An exposed phenylalanine, on a loop between a methionine and a proline, marks the site on this target, a phosphotransferase system EIIB component type 2/3 domain-containing protein from Bacillota.

Target sequence: MKKVLIAGGLCGTTMLTAADKIKERCLTRNQEIHVKIQNLWETSYVTPGYDLIIEMFPFFEEEKCPVISGKPFISHIGEKALIEQIVNHLEE

Starting 93-residue minibinder: SHERALRIARRAVRSFKRQLDRFEKRIDDLSDKEYKKLRSATKWSRNIYKSFDEYLDADDLTDDDLDEAERNLEDLADSFKRLVERYEELRAQ

Co-folded model of the target and the binder:
């Protein structure tokens, strides 16, 4: 089971909605995933052990696992393509 | 109405741009490591503002699209407010 971290500043509706959209798309592809949200304003680092990180607000320049920008979840430009990119990445 | 929803969303985008413009002038010449993160986050927020501005020019947005955009903008503005608060904390040291 793949583990996805949605990481950003505030745990707002945007990050919750992004998590739901990823889970919904993965479900339609029969892909089981675990999605967590982390507010980086409350901590100084990303918790380890994830297969993919979705960056919803800038938090680091170096990483131990793949990071994909979550800007399309906020701006809605390229959101569907981002969801497909995420799901395809998780299937690898 | 759809036109009213679009006007509300566009006003919110302009308001956020003013917040960005004002804060960017304050942090421009700061060199400490913590200020570098604030500048990076501000630049990132500027890029999102430009994407919002572009998105709202689309000609097939639904009322649901506009409602979601407004909610996302509120979350972004709240995150940016926390960024400004962090700056004030660092300045007070």
């Amino acid at each position: 089971m793949k583990k996805v971290l949605i990481a950003g500043g505030l745990c707002g509706t945007t990050m919750l909605t992004a998590a739901d959209k990823i889970k919904e798309r993965c479900l339609t592809r029969n892909q089981e995933i675990h999605v967590k949200i982390q507010n980086l304003w409350e901590t100084s680092y990303v918790t380890p052990g994830y297969d993919l990180i979705i960056e919803m607000f800038p938090f680091f320049e170096e990483e131990k696992c793949p990071v994909i920008s979550g800007k399309p979840f906020i701006s809605h430009i390229g959101e569907k393509a981002l969801i497909e990119q995420i799901v395809n990445h998780l299937e690898e | 109405s759809h036109e009213r929803a679009l006007r509300i969303a566009r006003r919110a985008v302009r308001s956020f741009k003013r917040q960005l413009d004002r804060f960017e002038k304050r942090i421009d010449d700061l060199s400490d490591k913590e200020y570098k993160k604030l500048r990076s986050a501000t630049k990132w927020s500027r890029n999102i503002y430009k994407s919002f501005d572009e998105y709202l020019d689309a000609d097939d947005l639904t009322d649901d699209d506009l409602d979601e955009a407004e909610r996302n903008l509120e979350d972004l503005a709240d995150s940016f407010k926390r960024l400004v608060e962090r700056y004030e904390e660092l300045r007070a040291q």

All structures and binding outcomes here come from computation, not experiment.

The binder presents its second and third helices. From helix 2, W44 lies against target M56, F57, P58, K71 and I74, while helix 3 hydrogen-bonds around target T14. Each candidate is compared with the baseline, the best design up to that point.

## Candidate 1

Consider E54K+D75S, which is predicted to worsen binding sharply. Binder E54 only grazes target I77, while D75 hydrogen-bonds to target T14 and the T13 and T14 backbone. Two acids go at once and no reliable pose emerges, so neither mutation can be singled out.

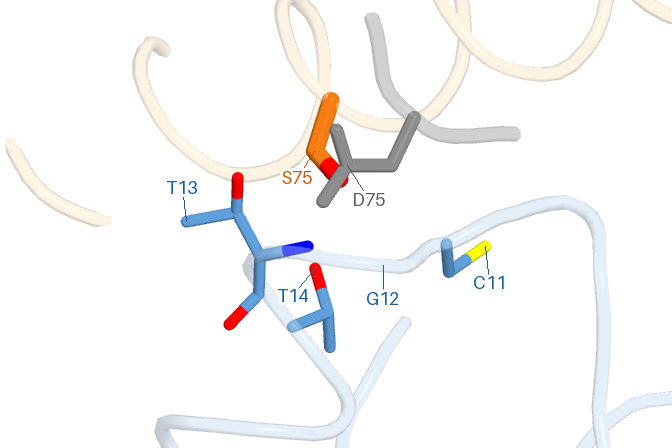
D75S beside target T13 and T14, with the old side chain gray, the new one orange and target residues blue. Throughout, dashed lines are the polar contacts of just the one model drawn; the discussion ignores those that don't recur across predictions.

## Candidate 2

Modeled here is I48R+E54Q, and it appears to impair binding severely. Binder I48 rests on target K71 and I74. Arginine would put a positive charge beside that lysine, a plausible cost, but the pose is uncertain and E54Q may contribute.

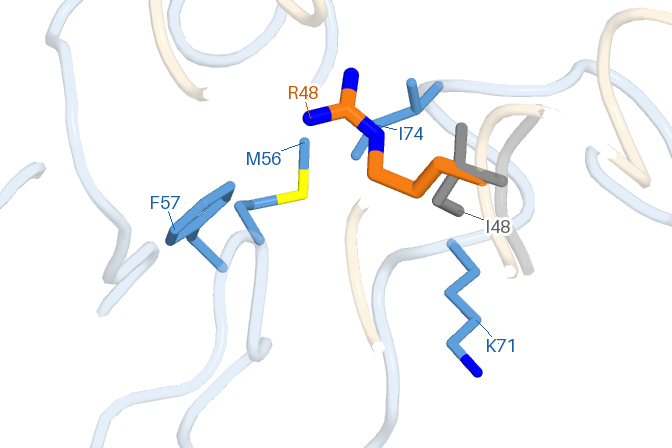
I48R, laid onto the earlier pose, near target K71 and I74.

## Candidate 3

The predicted interaction between the target and the F52Y+D78E variant suffers. Binder F52 lies against target I74, and D78 skims L10. The added hydroxyl may suit that greasy contact poorly, though no dependable pose confirms it.

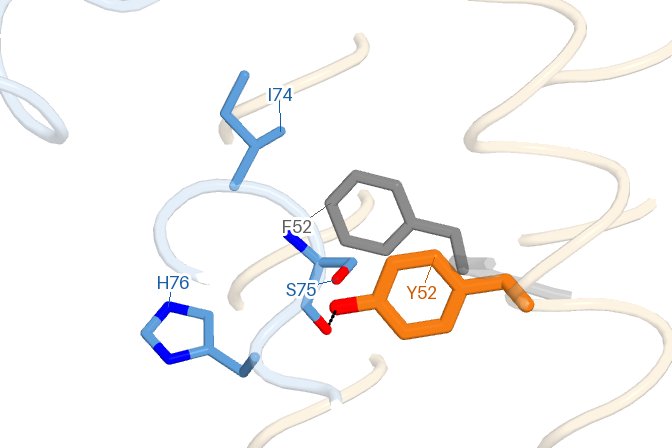
F52Y near target I74, S75 and H76.

## Candidate 4

With Y55F+N72L+L76I in place, the binder is predicted to fall far below the baseline. Binder Y55 covers target H76 and I77, and L76 makes no lasting contact. N72 hydrogen-bonds to target T14, H76 and the F73 and I74 backbone. Leucine cannot, making it my main suspect, though three mutations and an uncertain pose leave that open.

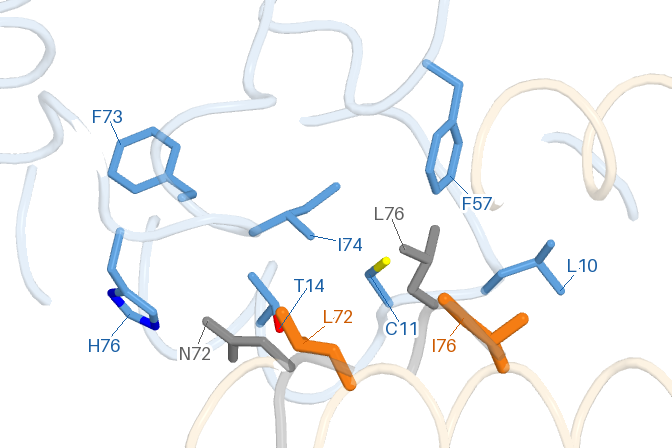
N72L and L76I with target T14, F57, F73, I74 and H76.

## Candidate 5

Consider A41L+D75H, which is expected to weaken binding greatly. Binder A41 sits against target F57, and D75 against T14. Both replacements are bulkier and might crowd the interface, but the complex cannot be placed with confidence.

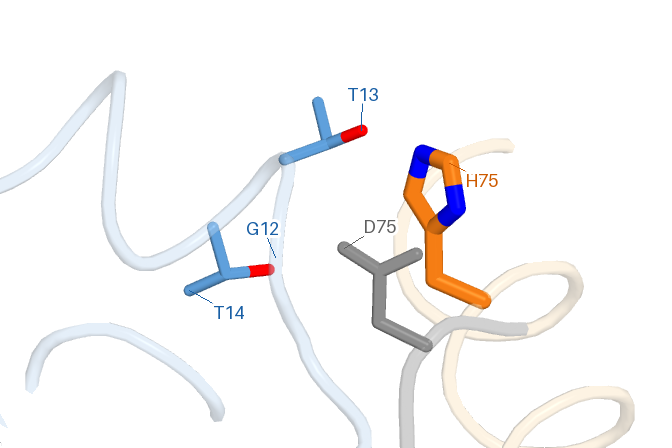
D75H beside target G12, T13 and T14.

## Candidate 6

The model for S51W+D75H suggests badly impaired binding. Binder S51 brushes target S75 and I77, where tryptophan may not fit. Again there is no trustworthy pose. D75H recurs, but is never tested alone.

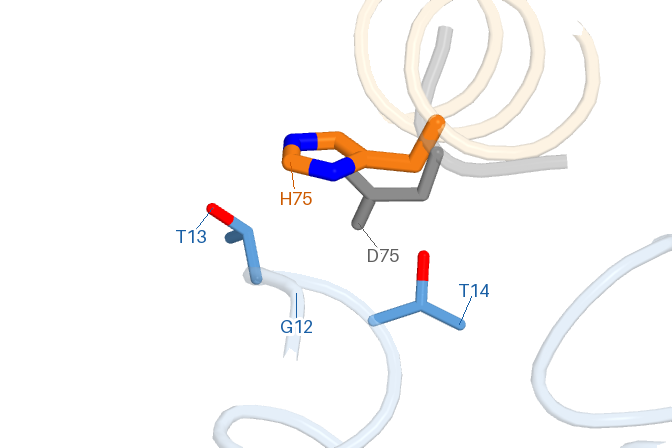
D75H, laid onto the earlier pose, near target G12, T13 and T14.

## Candidate 7

The computed interaction with the A41T+F52Y variant suffers. Threonine adds a polar branch where binder A41 meets target F57, and tyrosine again replaces the ring on I74. The pose is unresolved, and two losses involving F52Y cast suspicion on it without isolating it.

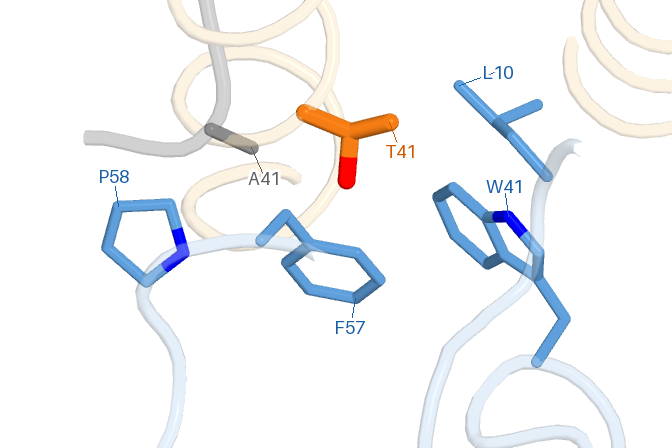
A41T near target W41, F57 and P58.

## Candidate 8

With L83M in place, the binder roughly matches the baseline in predicted binding. Methionine keeps the leucine's contact with target W41 and also reaches F57. Either hydrophobic chain seems to serve, and L83 stays.

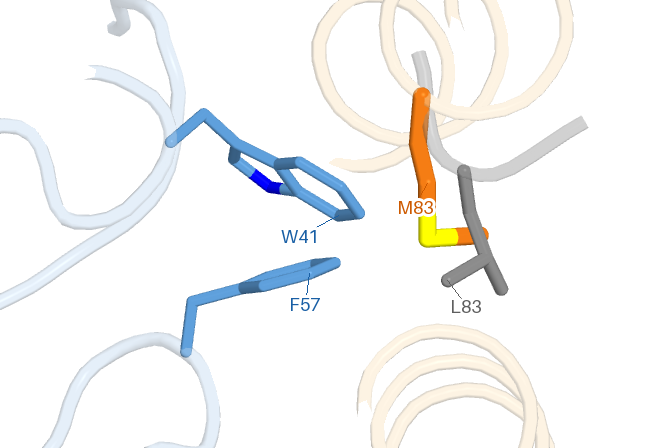
L83M beside target W41 and F57.

## Candidate 9

Consider N47E+S79D, which is predicted to improve binding. On helix 2, N47 barely reaches target K71, whereas glutamate forms a salt bridge with it. On helix 3, S79 simply rests on target L10, whereas aspartate hydrogen-bonds to the L10 backbone and W41 and lies against G9 and F57.

Both acids find complementary partners, so either could account for the gain. The pair enters the baseline.

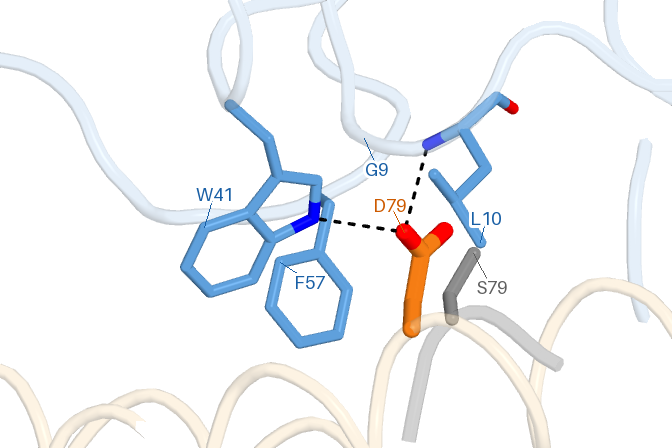
S79D among target G9, L10, W41 and F57.

## Candidate 10

Next modeled is S51G+A58Q, which appears to enhance binding. Binder G51 skims target S75 and I77 as serine did, and Q58, in a loop, gains only a glancing touch on I77. These contacts hardly explain the gain, but both mutations carry forward.

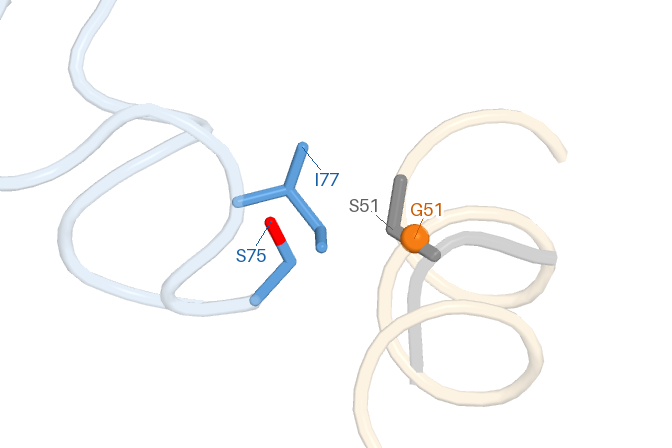
S51G near target S75 and I77.

## Candidate 11

The predicted interaction with the L76A variant benefits. Neither leucine nor alanine at this helix 3 position touches the target steadily, so the effect is presumably indirect, perhaps in how the binder's helices settle. A76 is kept.

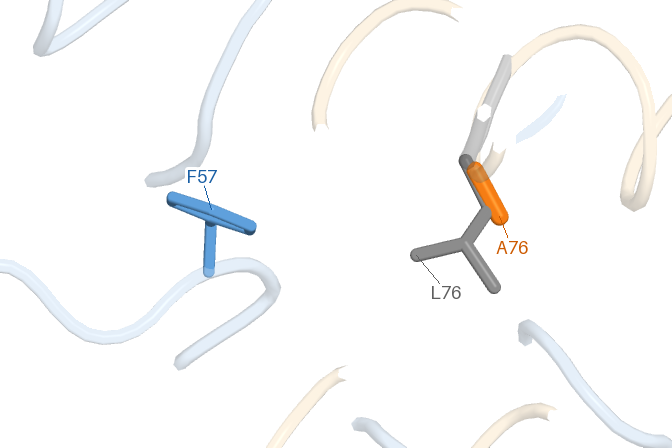
L76A with target F57.

## Candidate 12

With G51A+Y55N in place, the binder is predicted to underperform the baseline by a wide margin. A51 makes the same faint contacts as glycine. N55 keeps target I77 and gains a hydrogen bond to the S75 backbone, but loses the tyrosine's contact with H76. The bond may be poor payment for the ring, although the added methyl at 51 could also matter.

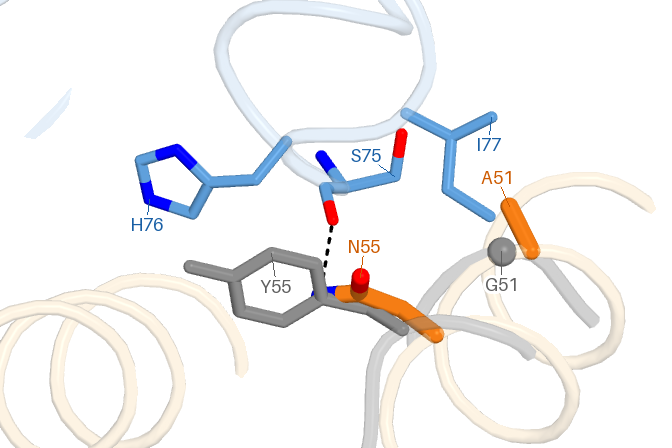
G51A and Y55N near target S75, H76 and I77.

## Candidate 13

Consider S40T+F52M+A69L, which is expected to strengthen binding. Binder T40 reaches target P58, where serine had no steady contact. M52 keeps the phenylalanine's contacts with I74 and S75, and L69 settles onto H76, which alanine only brushed. Better nonpolar coverage is a reasonable reading, with the credit undivided. All three join the baseline.

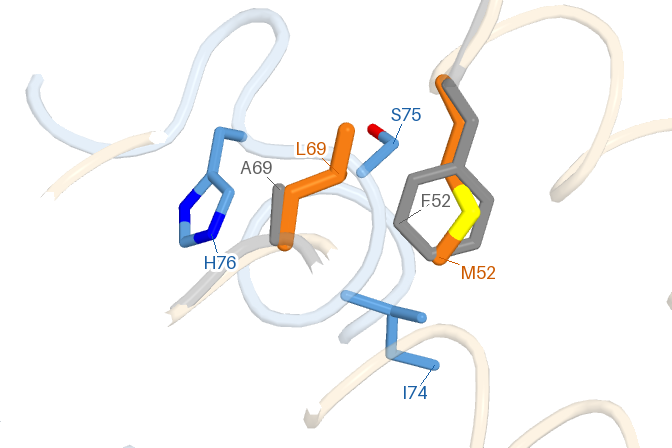
F52M and A69L against target I74, S75 and H76.

## Candidate 14

What is modeled here is D75G, and it appears to leave binding about unchanged. Glycine gives up the hydrogen bonds to target T13 and T14 and only grazes L10 and C11. Elsewhere, binder D78 gains contact with L10 while T40 leaves P58. The aspartate's bonds therefore seem dispensable in this background, though the baseline retains D75.

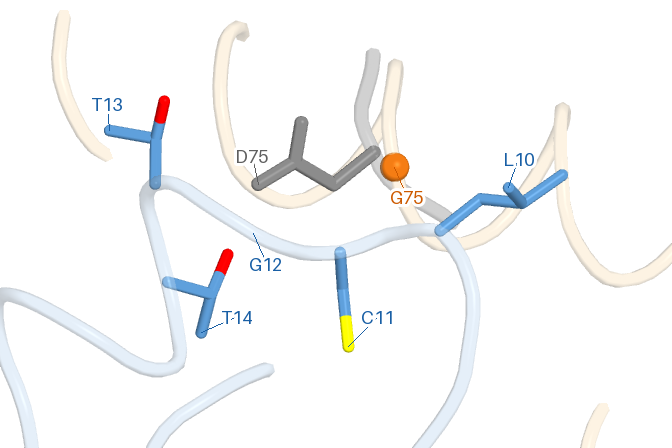
D75G near target L10, C11, T13 and T14.

## Candidate 15

The computed interaction with the Q58E+D79E variant is essentially unaffected. Binder position 58 still just brushes target I77. E79 preserves the hydrogen bonds to W41 and the L10 backbone and adds packing on L10, suggesting that either acid fits. The baseline stands.

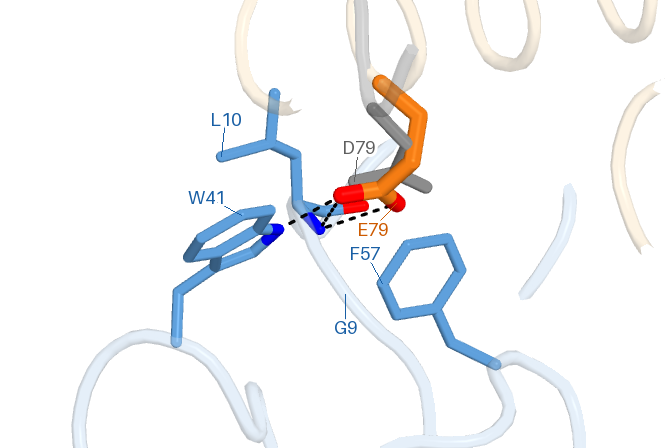
D79E among target G9, L10, W41 and F57.

## Candidate 16

With E47R+D79N in place, the binder is predicted to fall well short of the baseline, and no reliable pose remains. Arginine puts a like charge where E47 paired with target K71, and asparagine neutralizes the acid that bonded to W41 and the L10 backbone. Either could be costly.

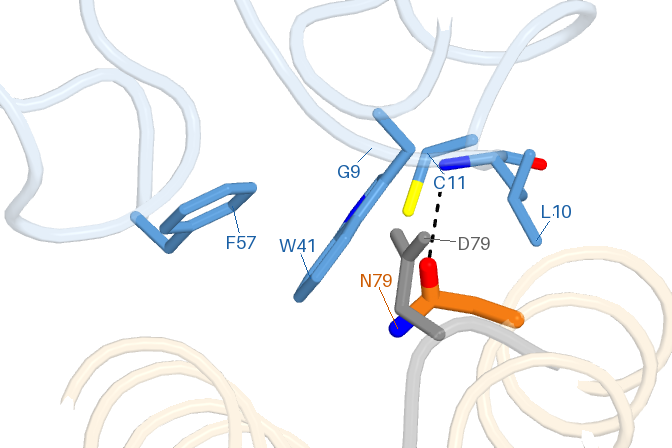
D79N near target G9, L10, W41 and F57.

## Candidate 17

Consider Y55H+D75T, which is predicted to worsen binding. Binder H55 keeps target H76 and I77 and bonds to the S75 backbone, while T75 trades the bonds at T13 and T14 for packing on L10 and C11. Binder E68 gains a hydrogen bond to H76, but T40 and M52 lose their contacts.

Since glycine is tolerated at 75, the lost bonds alone seem an unlikely cause, and I suspect the broader loss of packing. Neither mutation is kept.

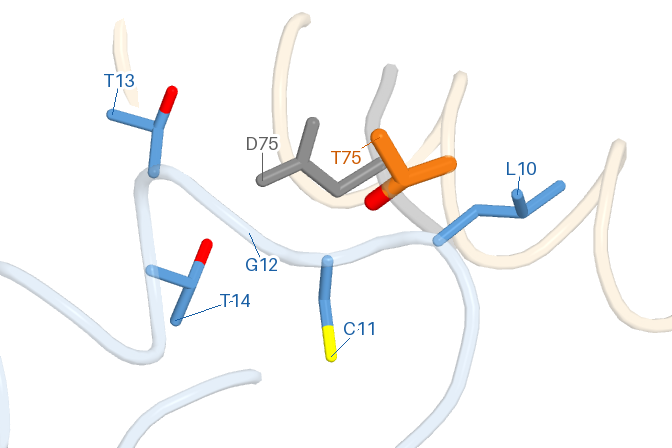
D75T near target L10, C11, T13 and T14.

## What the target wants

The best design is candidate 13, which combines S40T+N47E+S51G+F52M+A58Q+A69L+L76A+S79D. It has a confidently modeled interface and far better predicted binding than the start.

Final sequence: SHERALRIARRAVRSFKRQLDRFEKRIDDLSDKEYKKLRTATKWSREIYKGMDEYLDQDDLTDDDLDELERNLEDAADDFKRLVERYEELRAQ

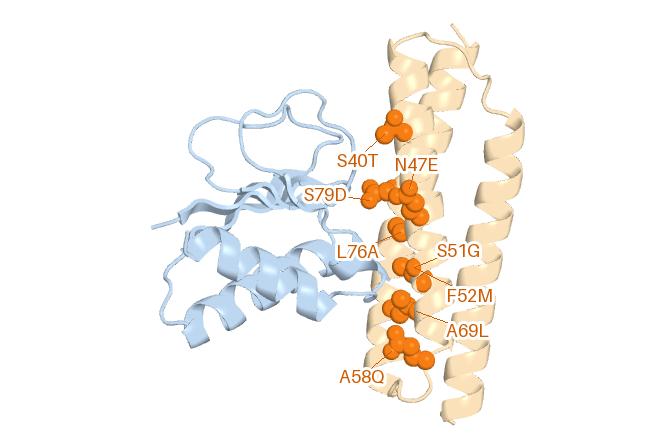
The final complex, with the target pale blue, the binder pale orange and side chains that differ from the start as orange spheres.

The predictions favor a largely nonpolar helix 2 face, with binder T40, A41, W44, I48 and M52 covering the target's F57 loop and I74. Binder Y55 and L69 cover target H76, and every candidate replacing Y55 fares worse, though always alongside other mutations.

Around that face they favor complementary polar groups: glutamate at binder 47 for target K71, either acid at 79 for W41 and the L10 backbone, and N72 for T14, H76 and the F73 and I74 backbone. Binder K33 and K37 pair with target E61, and E68 with K21, although these positions go untested, as does W44.

Small residues are favored at binder 51 and 76, and 75 accepts aspartate or glycine. The changes to avoid, all inferred from combined mutations, are arginine facing target K71, added bulk at binder 41, 51 or 75, tyrosine at 52 and leucine at 72.